Engineer: The target is dihydrodipicolinate synthase from Gammaproteobacteria.

Target sequence: MRKLSQLRSQSETLGLRRISVLVGNGGLFLPQELARGADGAMTGFAWPEMLVQVCQAYSDGDPGRGEDIFDCYLPLLRHEFQYGIGLGLRKEALRRRGAIKSAAVRQPGPVLDRIDQQELSGLMARLERKLADKGLN

Starting binder: SPEIPSPELQEEFESKGYATVEKDENGEIVELTLKKKYLFADVLEDEDGDDIFLLIDAKTLKIVVVN

The predicted pose of the binder on its target:
Amino acid sequence: MRKLSQLRSQSETLGLRRISVLVGNGGLFLPQELARGADGAMTGFAWPEMLVQVCQAYSDGDPGRGEDIFDCYLPLLRHEFQYGIGLGLRKEALRRRGAIKSAAVRQPGPVLDRIDQQELSGLMARLERKLADKGLN
Amino acid sequence: SPEIPSPELQEEFESKGYATVEKDENGEIVELTLKKKYLFADVLEDEDGDDIFLLIDAKTLKIVVVN
């Protein structure tokens, strides 16, 4: 909580608007932090729309909807949290989504191998199925 | 710590219609304010170490890139 307040103050000095600010654990506990009164998350994620939608659901007084949305993304959110390779995974997911042209990182840095690529593909397909099943796409 | 865009990138935010820029009497930028429909989502580095800013359109939920 202390780190959340400090980061929020710093990020608003330039007048940039943020998708809610929350400190810790890569957003893995976003529903619980929102239930405790946090404004949201300060975490990078290849699907920032999830962070927006979950925060919106809590702001609307519908934490059940927020949890349902969050649960669809949790396998990917956990997968990005990996120490050492998470940035590479985030950039590759963003590249696949068409947001950025290159997932290359400054060297020395993480490089996804074939199995990393296959795991990411499987998790992205799982996300698409979960969103479709819930009518959230 | 949150990243602060370079002056060149702040001009790009304004020219693309994502933010407004306030300048002092010397022409130096003193404030950058995102337009209401945009939220800050992330900042990344390209392979040369240059910043890539990601915004999200709060209505469409589309990712917007500024680099």

Analyst: All structures and binding effects here are computed rather than measured.

Engineer: What does P2S+L39I+F40V+L61K do? Binder P2 and F40 lack steady contacts, L39 grazes target R17, I19 and V52, and L61 rests against E49, V52 and Q53.

Analyst: It is predicted to impair binding. The binder shifts, I39 meets target L14 and L16, and V40 meets L7, but K61 keeps only Q53. Losing leucine's nonpolar contact may hurt, though the substitutions aren't separated.

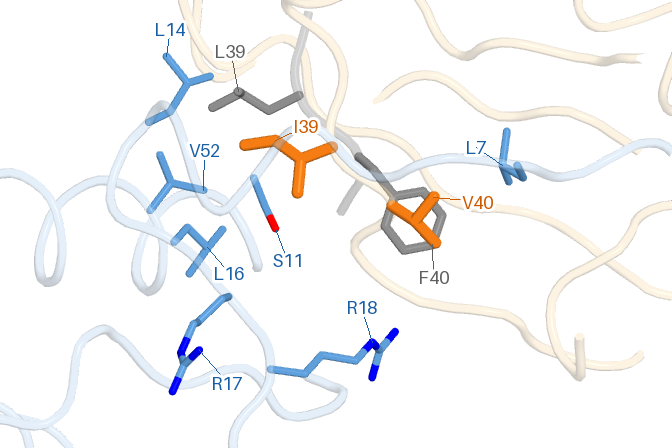
L39I and F40V near target L7, L14 and L16, with old side chains gray, new ones orange and target residues blue. Only one of the repeated predictions is pictured each time, with dashes for its possible hydrogen bonds; a bond that most other predictions lack is treated as absent in the text.

Engineer: And I63L, in strand 5? The isoleucine touches target P48 and A99.

Analyst: Predicted binding is about the same, so I63 stays. Leucine keeps P48 but loses A99, while a shift brings binder L34 against target S9, perhaps compensating.

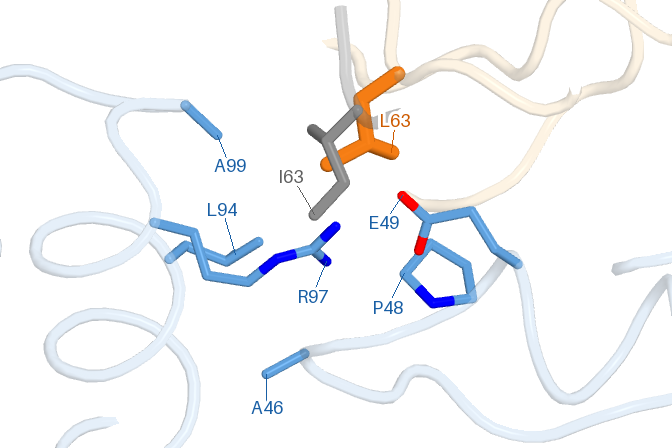
I63L beside target P48 and A99.

Engineer: What about L34M, in strand 2? The leucine only brushes target R17.

Analyst: This design is expected to be a weaker binder. Methionine reaches target L7, so the contacts don't explain the loss.

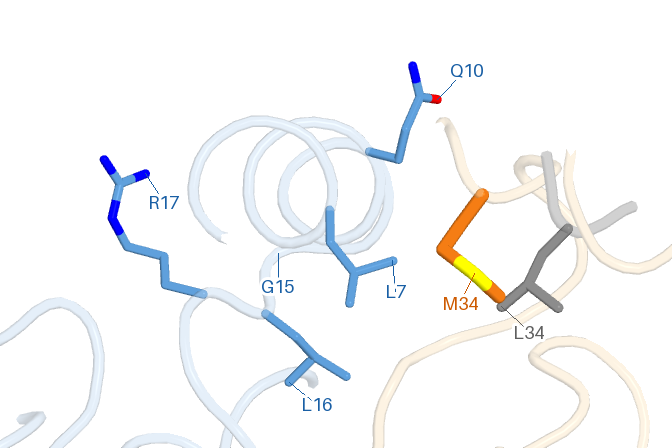
L34M with target L7 and R17.

Engineer: F40W enlarges a strand 3 residue with no steady target contact.

Analyst: It is predicted to bind worse. Tryptophan meets target L7 and M42, but the binder moves, possibly to accommodate the larger ring.

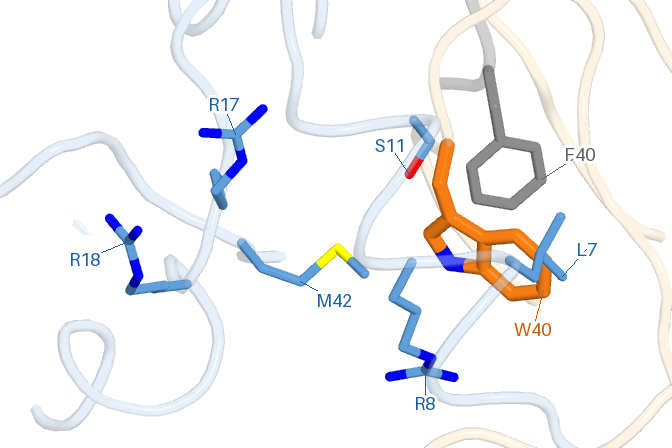
F40W near target L7 and M42.

Engineer: How does K36W+F40D+E47L+G49A fare? Binder K36 and F40 have no lasting partners, E47 touches target A104, and G49 skims R106.

Analyst: It brings a large predicted loss, with no reliable placement on the target. Aspartate may suit the nonpolar surroundings of position 40 poorly, but any of the substitutions could be responsible.

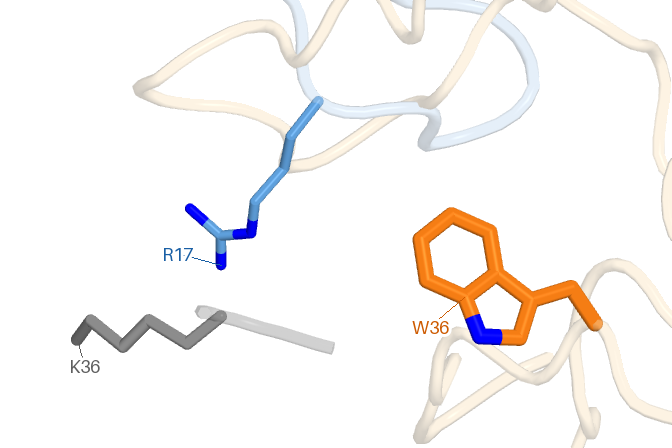
K36W overlaid on the earlier pose, near target R17.

Engineer: Next is L32Q+L54F+I63W+V65Y. Binder L32 has no steady contact, L54 touches target L94, I63 touches P48 and A99, and V65 touches A99.

Analyst: This is predicted to diminish binding sharply, leaving the binding mode uncertain. The aromatic rings may together overcrowd a surface that smaller aliphatic side chains fit.

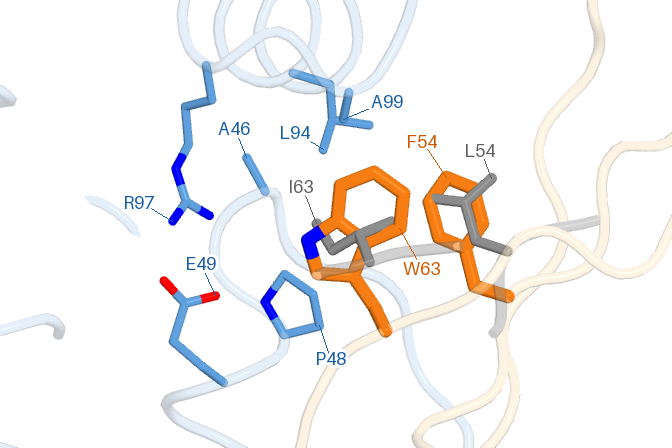
I63W and L54F around target P48, L94 and A99.

Engineer: What happens with E3P? This glutamate, in the binder's N-terminal loop, has no regular target partner.

Analyst: It is predicted to improve binding and becomes the working design. P3 grazes target L7 and binder P2 now lies against it, although I56 loses target V52. Proline restricts the backbone, which may settle the loop beside that leucine.

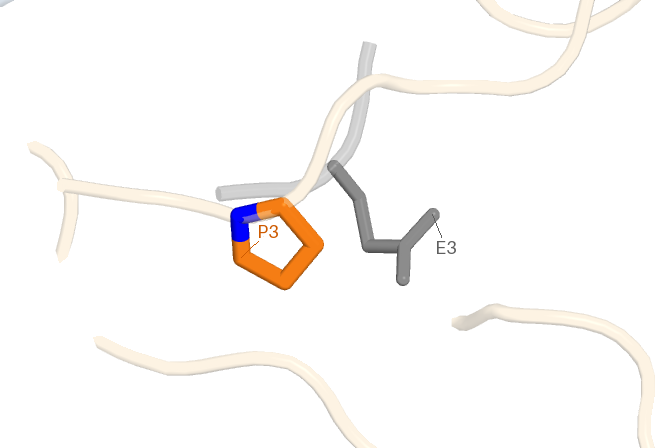
The E3P substitution in the binder.

Engineer: On that background, what about V65T? The strand 5 valine contacts target A99.

Analyst: The design is expected to be a much weaker binder. Threonine hydrogen-bonds to the A99 backbone, but the binder shifts, P2 loses target L7, and T33 loses target Q10. The new bond apparently fails to offset those losses here.

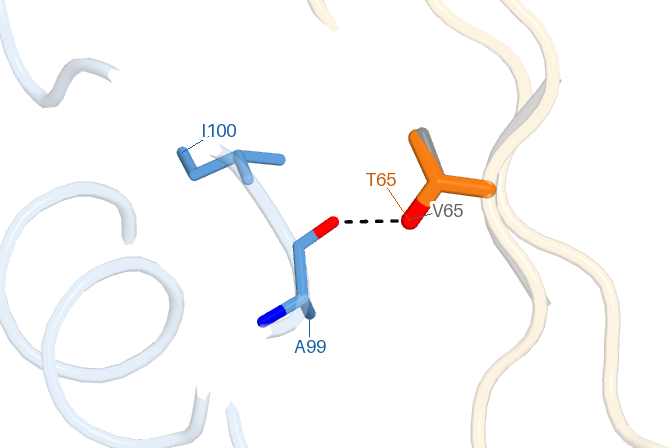
V65T beside target A99 and I100.

Engineer: And D46F, in strand 3? The aspartate lightly touches target K91, A104 and R106.

Analyst: It is predicted to bind far worse, and no dependable complex emerges. Even with little direct contact, a negative charge probably suits the nearby lysine and arginine better than a bulky nonpolar ring.

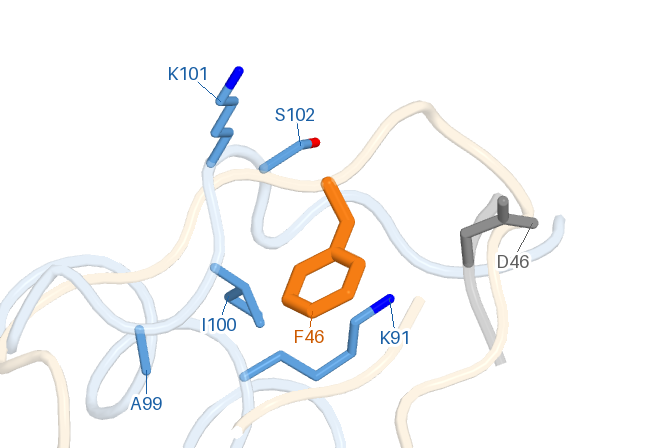
D46F overlaid on the earlier pose, near target K91 and I100.

Engineer: Consider D24R+L32V+L44F+L61S. Binder D24 forms a salt bridge with target R2, while L32 touches L7 and pairs backbones with R8. L44 skims L87, R90, K91 and L94, and L61 contacts V52 and Q53.

Analyst: The predicted loss is large, and the binder's position is unresolved. Charge reversal beside target R2 and reduced nonpolar surface at binder 32 and 61 are all plausible causes.

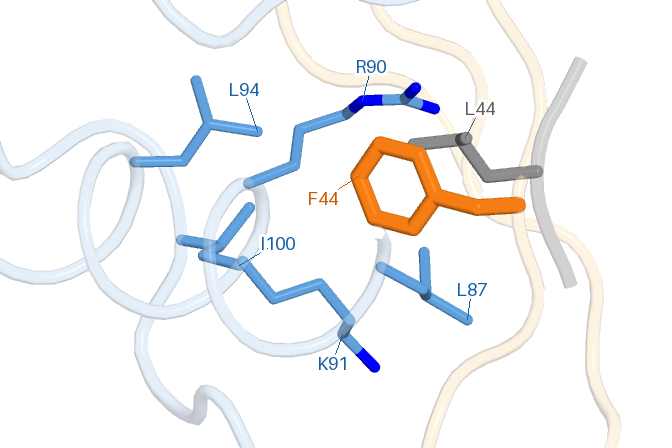
L44F among target L87, R90, K91 and L94.

Engineer: What does E45Q do? This strand 3 glutamate has a backbone hydrogen bond with target K91 and a salt bridge with R106.

Analyst: Predicted binding hardly changes, and the working design keeps E45. Glutamine retains the hydrogen bond without the salt bridge, suggesting that this charge is dispensable.

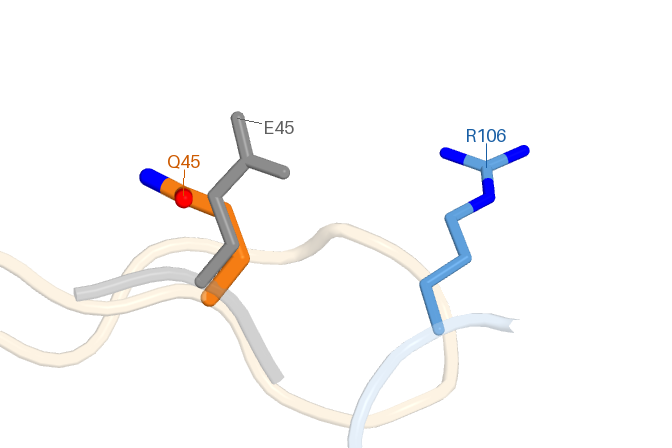
E45Q beside target R106.

Engineer: How about P2N+F40I+K59E+V65T? Binder P2 touches target L7, F40 brushes M42, K59 has no steady partner, and V65 touches A99.

Analyst: The combination is predicted to boost binding and becomes the working design. I40 sits against target L7, N2 and E59 graze L7 and L14 respectively, and T65 hydrogen-bonds to the A99 backbone. Binder K36, I56 and L61 gain target Q10, V52 and E49 respectively, while L39 loses V52. No substitution can take sole credit, and since V65T alone gives a large predicted loss, its effect seems to depend on context.

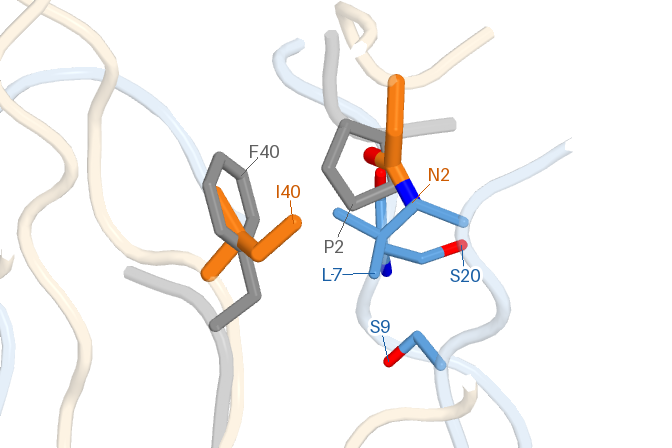
F40I and P2N near target L7 and S9.

Engineer: From there, what of I4D+D24R+A41L+T65K? Binder I4 touches target L4, D24 now lacks a steady partner, A41 touches P48, and T65 bonds to A99.

Analyst: It is predicted to impair binding severely, with no trustworthy arrangement of the chains. Aspartate is a poor partner for leucine, and the larger residues at 41 and 65 may not fit.

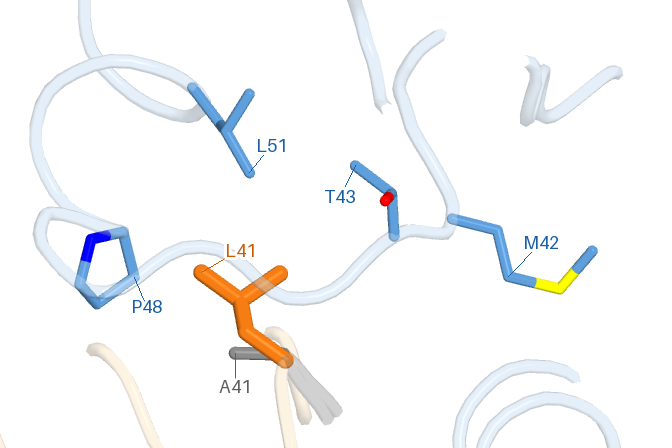
A41L near target M42, T43 and P48.

Engineer: And I29A+E45D+E47K+D48E? Binder I29 skims target K3 and L4, E45 engages K91 and R106, E47 touches A104, and D48 brushes R106.

Analyst: This design is predicted to bind much worse, and its placement is unclear. E47K adds positive charge near a basic part of the target, which may contribute, though it isn't tested alone.

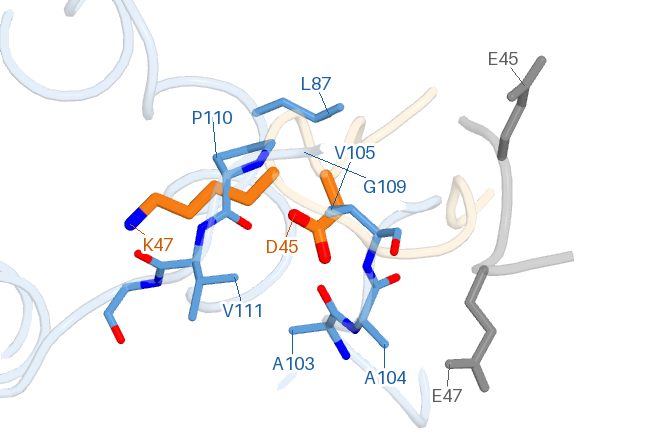
E47K and E45D overlaid on the earlier pose, near target L87 and A104.

Engineer: Take L34Q+K36R+A41V+L61E. Binder L34 hydrogen-bonds through its backbone to target R8 and Q10 and touches S9. K36 contacts Q10 and T13, A41 contacts P48, and L61 contacts E49, V52 and Q53.

Analyst: A large predicted loss follows, without a convincing complex. Glutamate at 61 could repel target E49, and valine could crowd P48.

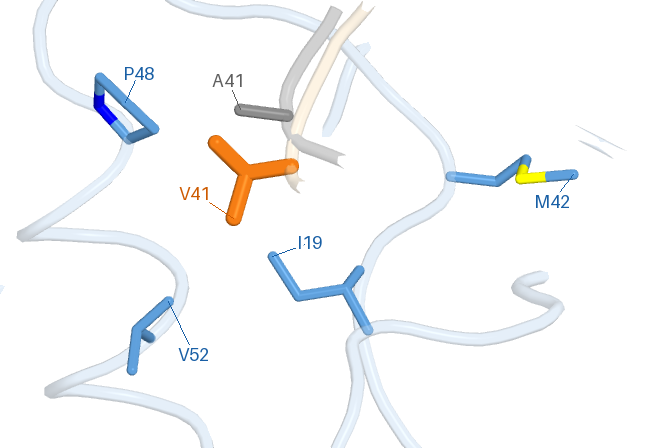
A41V near target M42, P48 and V52.

Engineer: What about V30K+E31Y+L32Q+I63P? In strand 2, binder V30 bonds to the backbone of target S5, E31 forms a salt bridge with R8, and L32 touches L4 and L7 while pairing backbones with Q6 and R8. I63 contacts P48 and A99.

Analyst: It is expected to be a far weaker binder, with no well-defined position. The salt bridge and leucine side chain are removed, and proline, lacking a backbone NH, may disrupt strand 5.

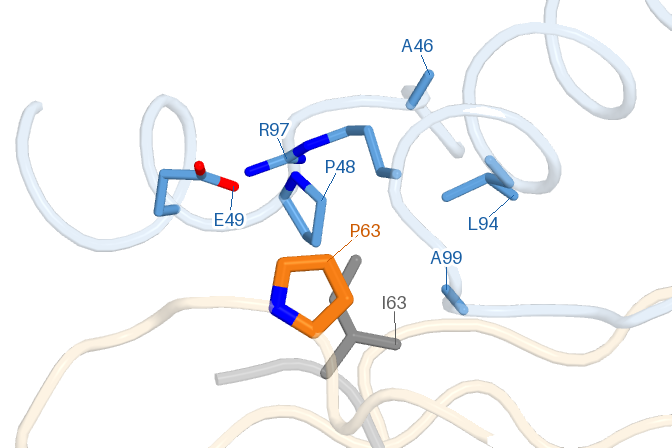
I63P beside target P48 and A99.

Engineer: How does N2W+V30Y+L34N+D46W fare? Binder N2 grazes target L7, V30 bonds to S5, L34 runs along R8, S9 and Q10, and D46 skims K91, A104 and R106.

Analyst: It is predicted to diminish binding greatly, and the interface is uncertain. D46W resembles the unfavorable D46F, while asparagine, a poor strand former, may loosen the backbone pairing.

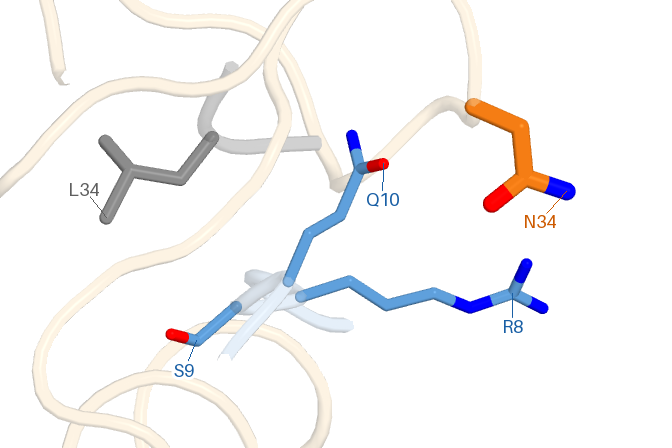
L34N overlaid on the earlier pose, beside target R8, S9 and Q10.

Engineer: And Q10N+I29L+K35H+A41Q? Binder Q10, in helix 1, touches target L4. I29 brushes K3 and L4, K35 brushes target Q10, and A41 contacts P48.

Analyst: This is predicted to bind far worse, again without a reliable placement. Every design enlarging A41 shows a large predicted loss, suggesting limited room, although each carries other substitutions.

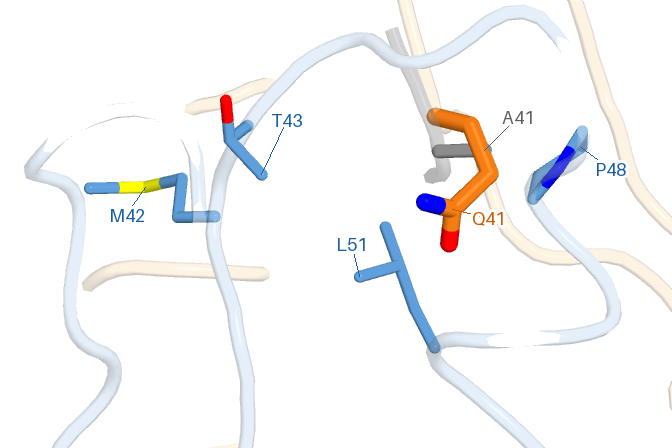
A41Q near target M42, T43 and P48.

Engineer: Which design is best overall?

Analyst: The working design, carrying P2N+E3P+F40I+K59E+V65T, is a large predicted gain over the start, with a confidently modelled interface.

Final binder: SNPIPSPELQEEFESKGYATVEKDENGEIVELTLKKKYLIADVLEDEDGDDIFLLIDAETLKIVTVN

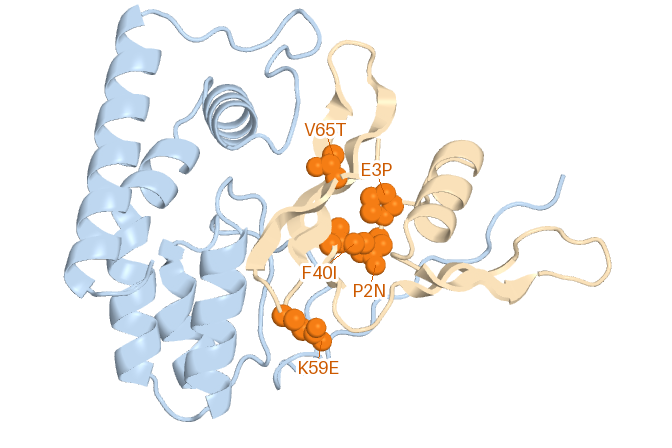
The final complex, with the target pale blue, the binder pale orange and side chains that differ from the start as orange spheres.

Engineer: What does this target want from a binder?

Analyst: The predictions favor a strand, binder 30 to 34, paired with the backbone of the target's N-terminal segment, with E31 facing target R8. Nonpolar binder I4, P5, L32 and I40 cover target L4 and L7, helped by proline at 3.

On the target's helical surface, they favor small A41 against P48, and aliphatic L54, I56, L61 and I63 over L94, P48, V52 and A99. Threonine at 65 is favored only alongside its accompanying substitutions. Acidic binder D42 and D46 suit the basic region around target R90, K91 and R106, while position 45 tolerates glutamine.

The predictions disfavor tryptophan at 40, methionine at 34 and phenylalanine at 46. Less certainly, because the evidence comes from combinations, they argue against enlarging A41, crowding strands 4 and 5 with aromatics, or making L32 or L61 polar.